A nanobody against an XRE family transcriptional regulator

The surface we are looking at belongs to an XRE family transcriptional regulator from Bacteroidota, possibly just one domain of the protein. Our nanobody covers one face of a helix near the start of the chain, together with loops and short helical stretches near its end. The patch mixes aromatic and aliphatic side chains with charged ones.

The target sequence: MMTNTNLPSEIEQYVIDFVKQLRKDRKLSQEDIGNIIGVSRSYIQDIESLSRSATYNLDHINSLSDYFKLSPQAFLPPKAFPN

The starting nanobody: QVQLQESGGGSVQAGGSLRLSCVASGSIAVVYIMDWYRQAPGKQRELVAGITIDLNPEYGDFVKGRFTISRDNAKNTVYLQMDSLKPEDTAVYYCAALVTTLSLEVPKYWGHGTQVTVSS

In silico complex, binder last:
Amino acid sequence: MMTNTNLPSEIEQYVIDFVKQLRKDRKLSQEDIGNIIGVSRSYIQDIESLSRSATYNLDHINSLSDYFKLSPQAFLPPKAFPN
Amino acid sequence: QVQLQESGGGSVQAGGSLRLSCVASGSIAVVYIMDWYRQAPGKQRELVAGITIDLNPEYGDFVKGRFTISRDNAKNTVYLQMDSLKPEDTAVYYCAALVTTLSLEVPKYWGHGTQVTVSS
């Protein structure tokens, strides 16, 4: 039985993967993302680690979307994940 | 599936111009970002220019006003106007797109690339 209650949900993982891909495309470090949303590099490391359940919140998504000149909607999947 | 098709590459003398195009097609909901990258032999791929769906462009530092990115959202097409070309611009130029599809995947798609050769 998997007992890790801190794993991100499917939608959280989607957002994490989108941000990770976007930062790599722009050659931004985890520290750069932290600076954009006002958190430490280690906070971003935790978000991107499969062993942690830290995730982006809506204020983080708003800050990232503003920085990248995208709608916040771009960071979310086009349909809900089934329950 | 999403397909990206580049065109417009070729050979030109230094100081010349080329216009690259890339068309995105397939099962696409929204094309949020379209980018041009380039890769010369023995070098890492580098971002040349990118443009968001709201037409906000971004350029790599080496561009220095010589290239202009634009896009036609109705045609899902991105363009790169390359002026004042230099031999160091010789590379394979790749189109890339960050799209949402009708699937629930986070898609990153690449074209096959088009060769640009600038002779002195």
């Amino acid at each position: 039985m998997m007992t890790n209650t801190n794993l991100p949900s499917e939608i959280e993982q989607y957002v994490i993967d989108f941000v990770k891909q976007l930062r790599k495309d722009r050659k931004l470090s985890q520290e750069d993302i932290g600076n954009i949303i006002g958190v430490s590099r280690s906070y971003i490391q935790d978000i991107e680690s499969l062993s942690r359940s830290a995730t982006y919140n809506l204020d983080h998504i708003n800050s990232l979307s503003d920085y990248f000149k995208l709608s916040p909607q771009a960071f979310l999947p086009p349909k809900a994940f089934p329950n | 599936q999403v397909q990206l098709q580049e065109s417009g590459g070729g050979s030109v003398q230094a100081g010349g111009s080329l216009r690259l195009s890339c068309v995105a097609s397939g099962s696409i909901a929204v094309v949020y970002i379209m980018d041009w990258y380039r890769q010369a032999p023995g070098k890492q791929r580098e971002l040349v220019a990118g443009i968001t769906i709201d037409l906000n462009p971004e350029y790599g530092d080496f561009v220095k006003g010589r290239f202009t990115i634009s896009r036609d959202n109705a045609k899902n097409t991105v363009y790169l106007q390359m002026d004042s070309l230099k031999p160091e611009d010789t590379a394979v130029y790749y189109c890339a797109a960050l799209v949402t599809t009708l699937s629930l995947e986070v898609p990153k798609y690449w074209g096959h690339g088009t060769q640009v050769t600038v002779s002195s």

Numbering runs sequentially along each chain and follows no antibody scheme. All structures and effects here come from computation, and none from experiment. Each step makes a substitution in the nanobody and compares the result with the working design, the best one so far.

We begin with threonine 52 to glycine, in CDR2, where the threonine rests against the target's Lys69 and Leu70. What follows for binding is a large predicted impairment. No reliable pose emerges, perhaps because glycine leaves nothing to support that target loop.

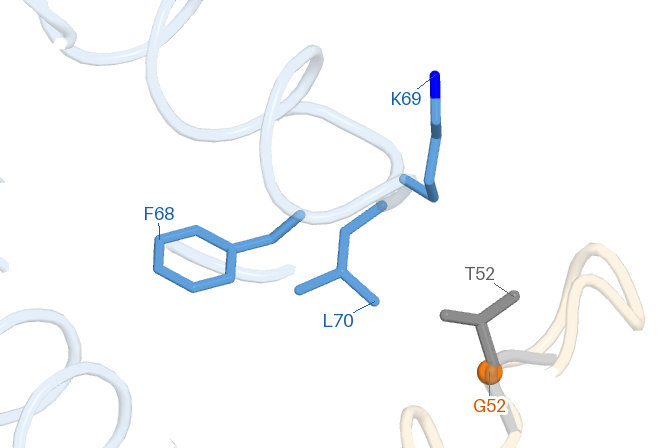
Threonine 52 to glycine, laid onto the earlier pose by the target's Phe68, Lys69 and Leu70, with the old side chain gray, the new residue orange and the target's residues blue. The close-ups each come from a single predicted structure, whose polar contacts are dashed; the text follows the consensus of the predictions, so the two can differ.

Next is lysine 108 to histidine, in CDR3. The lysine lies along the target's Gln21 and forms a salt bridge with Asp25. The computed effect on binding is negative, and the pose is uncertain. Histidine is shorter and mostly uncharged, so it probably cannot sustain that bridge.

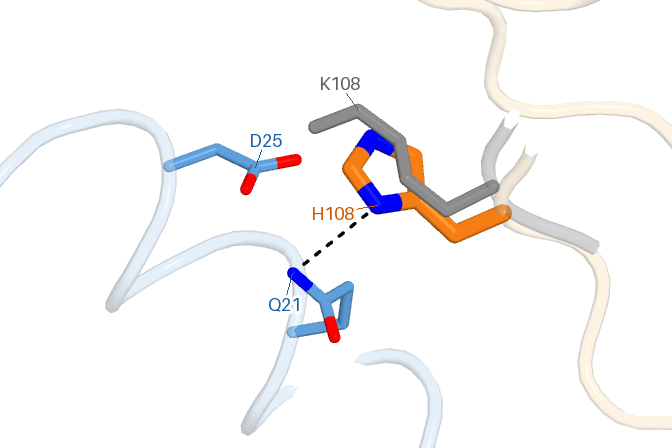
Lysine 108 to histidine, with the target's Gln21 and Asp25.

Now take glutamate 58 to serine, removing a CDR2 side chain that pairs with the target's Arg26. This substitution is predicted to loosen binding. The model settles on no clear arrangement, and the likely cost is the salt bridge, since serine has neither the charge nor the reach.

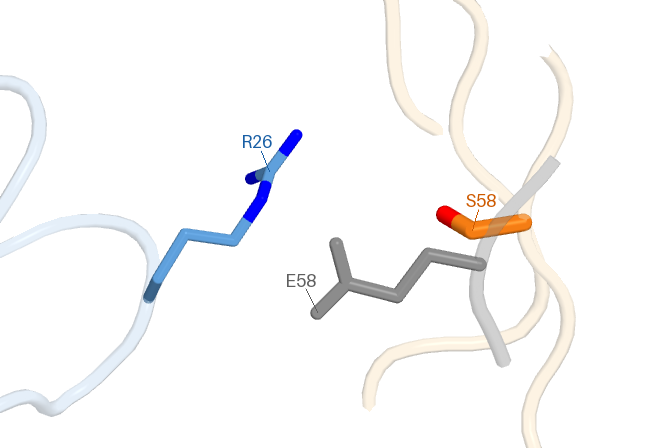
Glutamate 58 to serine, with the target's Arg26.

In CDR1 we try tyrosine 32 to arginine. The ring sits against the target's Leu70 and Ala74. For this variant, the expected strength of binding shrinks sharply. There is no trustworthy pose, but a flexible, charged chain plausibly fits these nonpolar neighbors poorly.

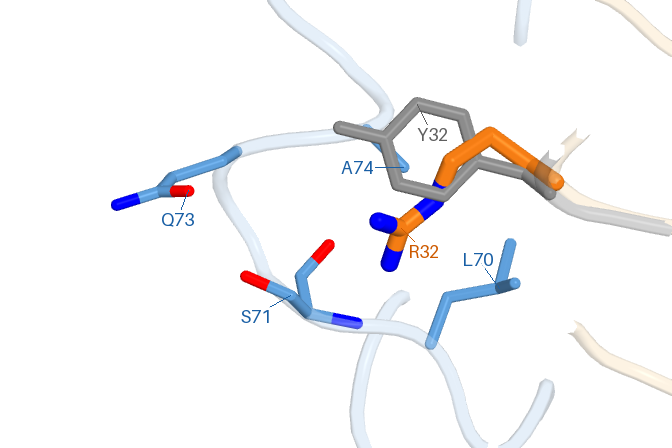
Tyrosine 32 to arginine, laid onto the earlier pose by the target's Leu70, Ser71, Gln73 and Ala74.

Then comes glycine 50 to arginine, at a CDR2 position that only grazes the target's Arg26. Modelled with the target, the variant seems a much weaker binder, with no dependable placement. Crowding and repulsion between the arginines are both possible causes.

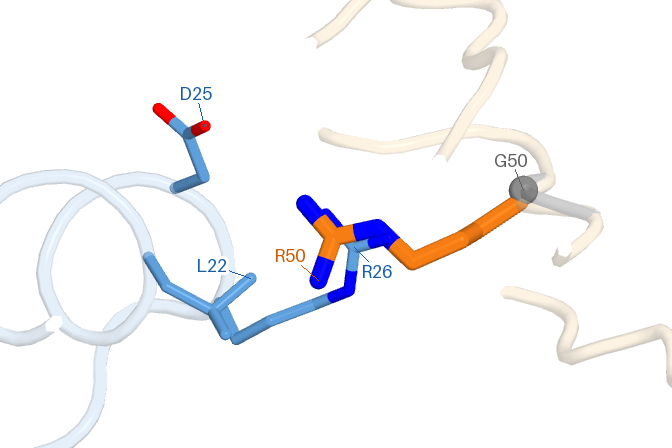
Glycine 50 to arginine, laid onto the earlier pose by the target's Leu22, Asp25 and Arg26.

Still in CDR2, we change asparagine 56 to phenylalanine. The asparagine leans on the target's Lys69. The predicted consequence is enhanced binding, and Phe56 joins the working design. The partner is still Lys69, whose long hydrocarbon stem probably suits a flat ring better than a small amide.

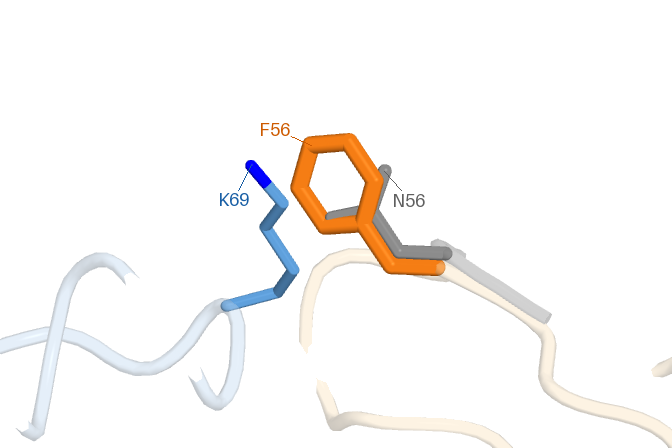
Asparagine 56 to phenylalanine, with the target's Lys69.

Our next step is leucine 98 to methionine, in CDR3, where the leucine touches the target's Phe18. The computed effect is roughly neutral, so leucine stays. Methionine also reaches the target's Gln21 and Leu22, while the nanobody's Pro107 replaces its Val106 against Phe18. Evidently a wider reach need not bring a net gain.

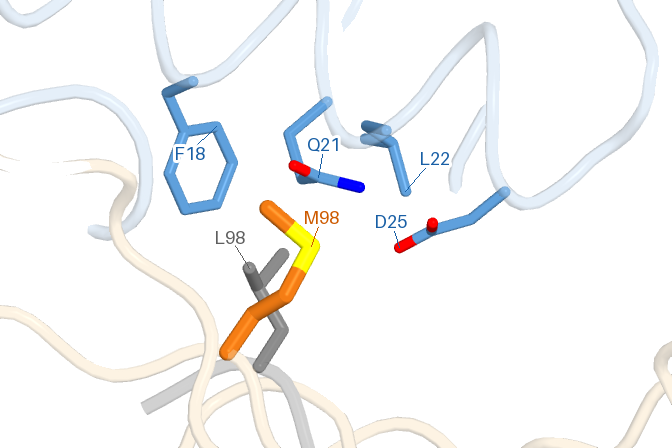
Leucine 98 to methionine, with the target's Phe18, Gln21, Leu22 and Asp25.

We return to the residue beside the target's Lys69 and Leu70 with threonine 52 to asparagine. This is predicted to loosen binding greatly, and the pose is unresolved. Polarity alone does not seem to replace threonine's compact, branched shape.

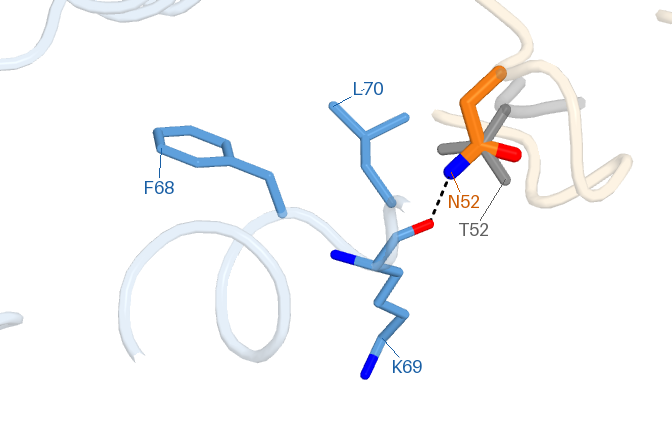
Threonine 52 to asparagine, with the target's Phe68, Lys69 and Leu70.

What about threonine 52 to aspartate, against those same target residues? Predicted binding strength falls steeply, again without a credible pose. Despite the nearby lysine, a carboxylate is probably a poor match for a site that calls for close packing.

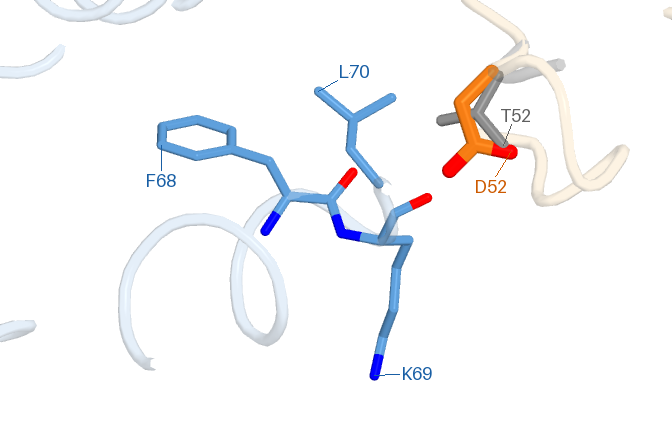
Threonine 52 to aspartate, laid onto the earlier pose by the target's Phe68, Lys69 and Leu70.

Consider aspartate 35 to glycine, in CDR1. The aspartate bridges to the target's Arg26 but also sits near the like charge of its Asp25. In the model, this variant appears far weaker and has no settled position. Losing the bridge presumably outweighs any relief from repulsion, though glycine may also unsettle the fold.

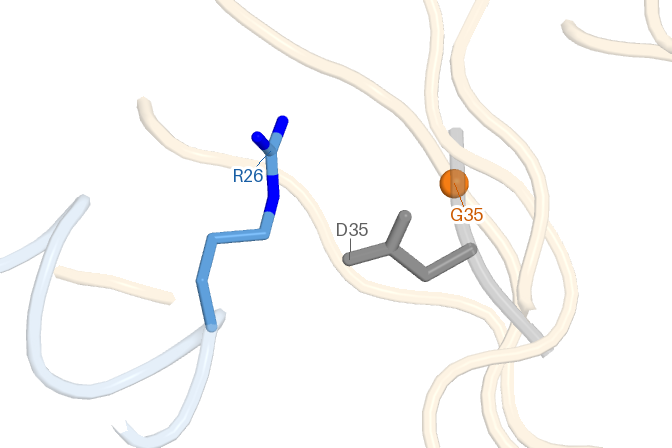
Aspartate 35 to glycine, with the target's Arg26.

Now proline 107 to glycine, at a CDR3 position with no consistent target contact. The calculation points to enhanced binding, and we carry Gly107 forward. Glycine makes no steady contact either, but the nanobody's Tyr32 gains a hydrogen bond to the target's Tyr14. Its Glu58 now packs against the target's Arg26, and its Lys108 comes near that like charge. A freer loop may let the whole interface settle differently.

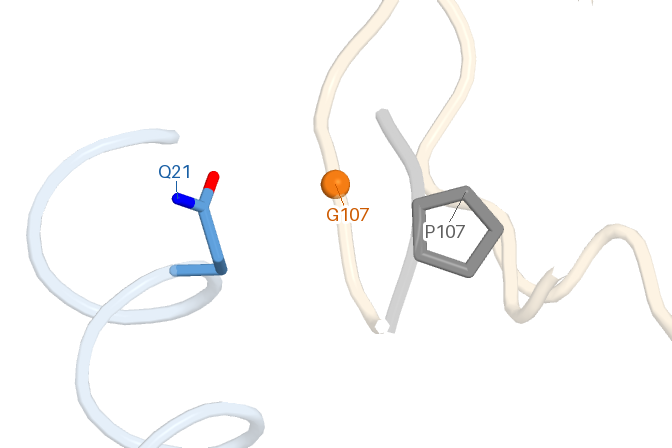
Proline 107 to glycine, with the target's Gln21.

Next we try phenylalanine 56 to glutamine, replacing the ring that lies on the target's Lys69. The predicted effect is strongly negative. Glutamine still touches Lys69, while the nanobody's Glu58 loses its packing on the target's Arg26 and its Lys108 moves away from that arginine. As with asparagine, an amide seems to offer the lysine less than a ring does.

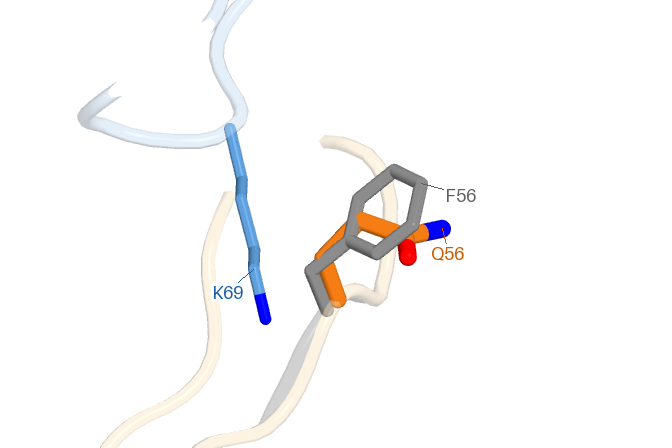
Phenylalanine 56 to glutamine, with the target's Lys69.

We revisit tyrosine 32 to arginine, now that the tyrosine hydrogen-bonds to the target's Tyr14 and packs against Phe18 and Ala74. The substitution is expected to loosen binding substantially. Arginine keeps that packing and bonds to the target's backbone at Ala74 and Leu76, but the Tyr14 bond disappears. The nanobody also loses packing from Thr52 to the target's Lys69 and from Leu98 to its Leu22. The new bonds apparently cannot make up for the ring.

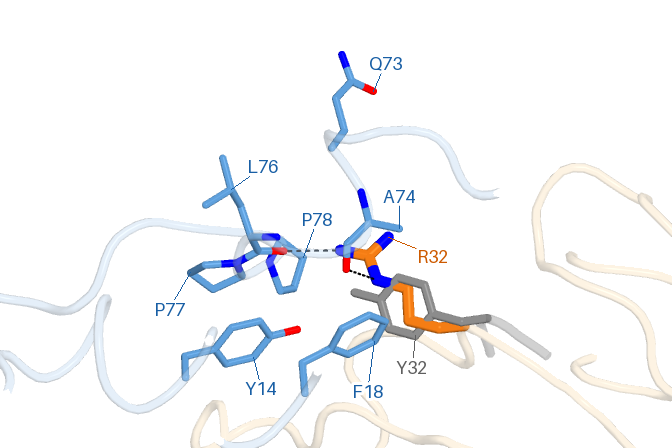
Tyrosine 32 to arginine, with the target's Tyr14, Phe18, Gln73, Ala74, Leu76, Pro77 and Pro78.

In CDR3, leucine 104 to arginine alters a residue lying against the target's Pro78, Lys79 and Phe81. Computed binding strength declines. Arginine keeps Phe81 and hydrogen-bonds to the target's Ala80 backbone, but gives up Pro78 and Lys79. This loop probably prefers nonpolar cover to a positive charge near its lysine.

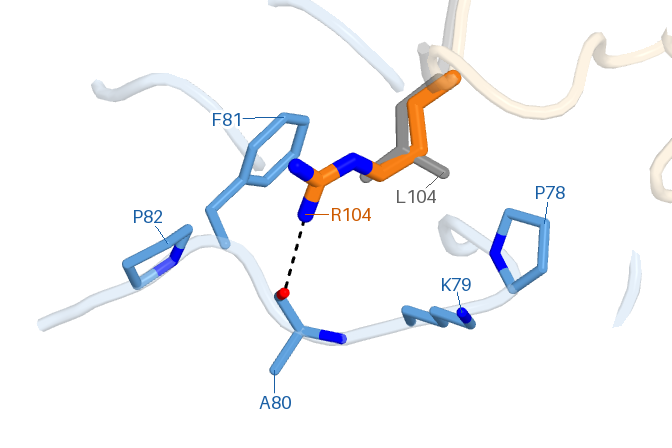
Leucine 104 to arginine, with the target's Pro78, Lys79, Ala80, Phe81 and Pro82.

Back in CDR1 comes isoleucine 33 to serine, where the isoleucine meets the target's Leu70. The modelled variant looks like a far weaker binder and finds no convincing pose. Serine is likely too small and polar to cover the leucine.

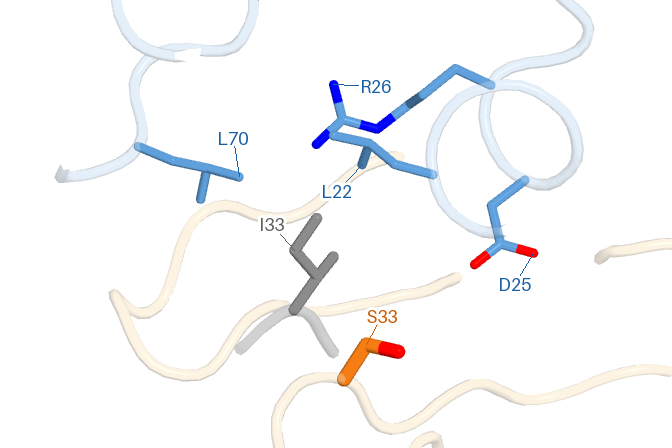
Isoleucine 33 to serine, with the target's Leu22, Asp25, Arg26 and Leu70.

We take up leucine 98 to methionine again, with the leucine now touching the target's Phe18, Gln21 and Leu22. This time the prediction is enhanced binding, and Met98 enters the working design. Its partners are the same, so contacts do not explain the gain. Gly107 is the only sequence difference from the earlier attempt, which suggests that methionine's benefit depends on it.

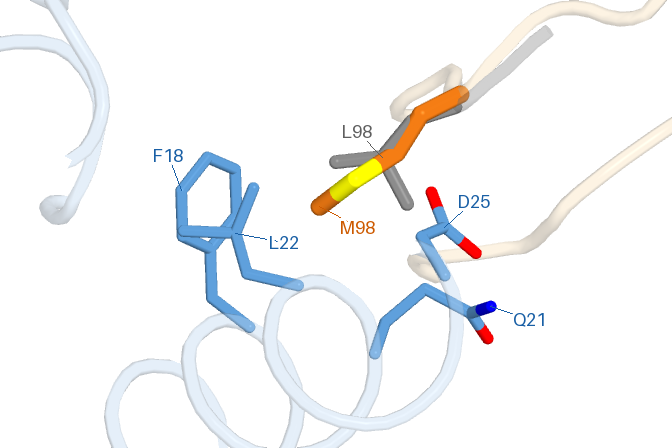
Leucine 98 to methionine in the Gly107 design, with the target's Phe18, Gln21, Leu22 and Asp25.

Now threonine 52 to isoleucine. At this point the threonine packs on the target's Lys69 and Leu70 and hydrogen-bonds to the Lys69 backbone. The computed effect is heavily negative. Isoleucine retains only Leu70, and the nanobody's Asp54 loses its bond to the target's Ser71 backbone. Taken together, the replacements suggest that this site needs both threonine's small branched shape and its hydroxyl.

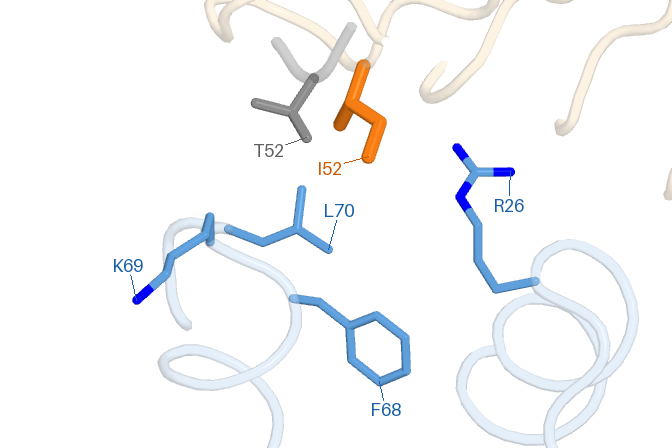
Threonine 52 to isoleucine, with the target's Arg26, Phe68, Lys69 and Leu70.

Nearby in CDR2, aspartate 54 to arginine changes the residue hydrogen-bonded to the target's Ser71 backbone. This is predicted to loosen binding. Arginine lies against the target's Leu70 and Ser71 without that bond, probably because it cannot accept a backbone hydrogen as a carboxylate can.

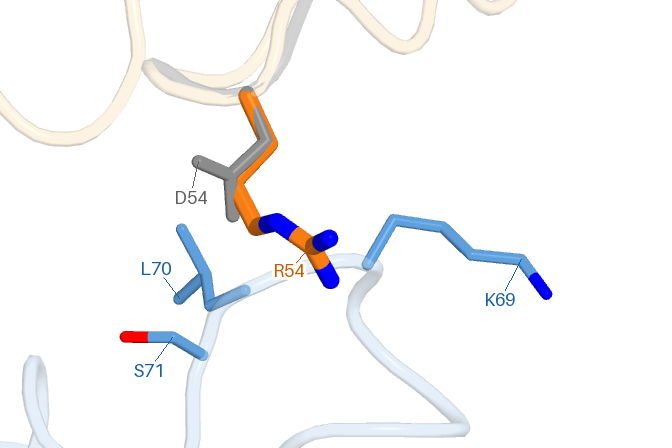
Aspartate 54 to arginine, with the target's Lys69, Leu70 and Ser71.

The best design overall therefore carries asparagine 56 to phenylalanine, proline 107 to glycine and leucine 98 to methionine. It is predicted to bind far better than the starting nanobody, and its interface is modelled with confidence.

Its sequence: QVQLQESGGGSVQAGGSLRLSCVASGSIAVVYIMDWYRQAPGKQRELVAGITIDLFPEYGDFVKGRFTISRDNAKNTVYLQMDSLKPEDTAVYYCAAMVTTLSLEVGKYWGHGTQVTVSS

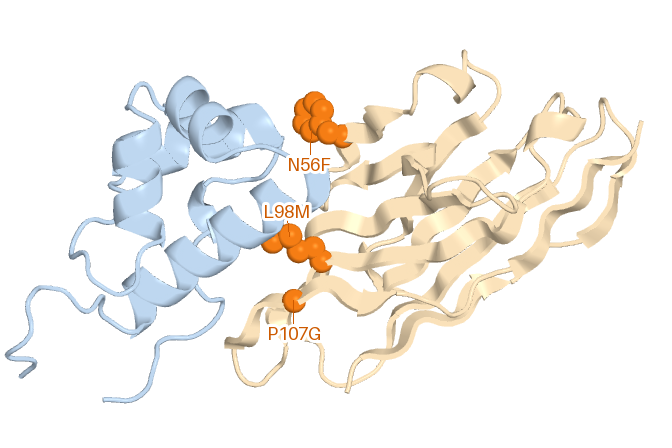
The final complex, with the target pale blue, the nanobody pale orange and the side chains that differ from the start as orange spheres.

So what does this target want? Along its helix, the predictions favor a nanobody tyrosine at 32, engaging the target's Tyr14 and Phe18, and methionine at 98 together with glycine at 107. They favor complementary charges too: the nanobody's Asp35 and Glu58 for the target's Arg26, and its Lys108 for the target's Asp25.

Along the target's loop from Lys69 to Ser71, the predictions favor a nanobody with threonine at 52, a hydrogen-bond acceptor such as aspartate at 54, an aromatic ring at 56 and nonpolar bulk at 33. Against the target's Pro78 and Phe81, they favor leucine at 104. They advise against removing the salt bridges, replacing Thr52, trading nonpolar packing for small or polar side chains, and putting arginine at nanobody positions 32, 50, 54 or 104, even where it brings new hydrogen bonds.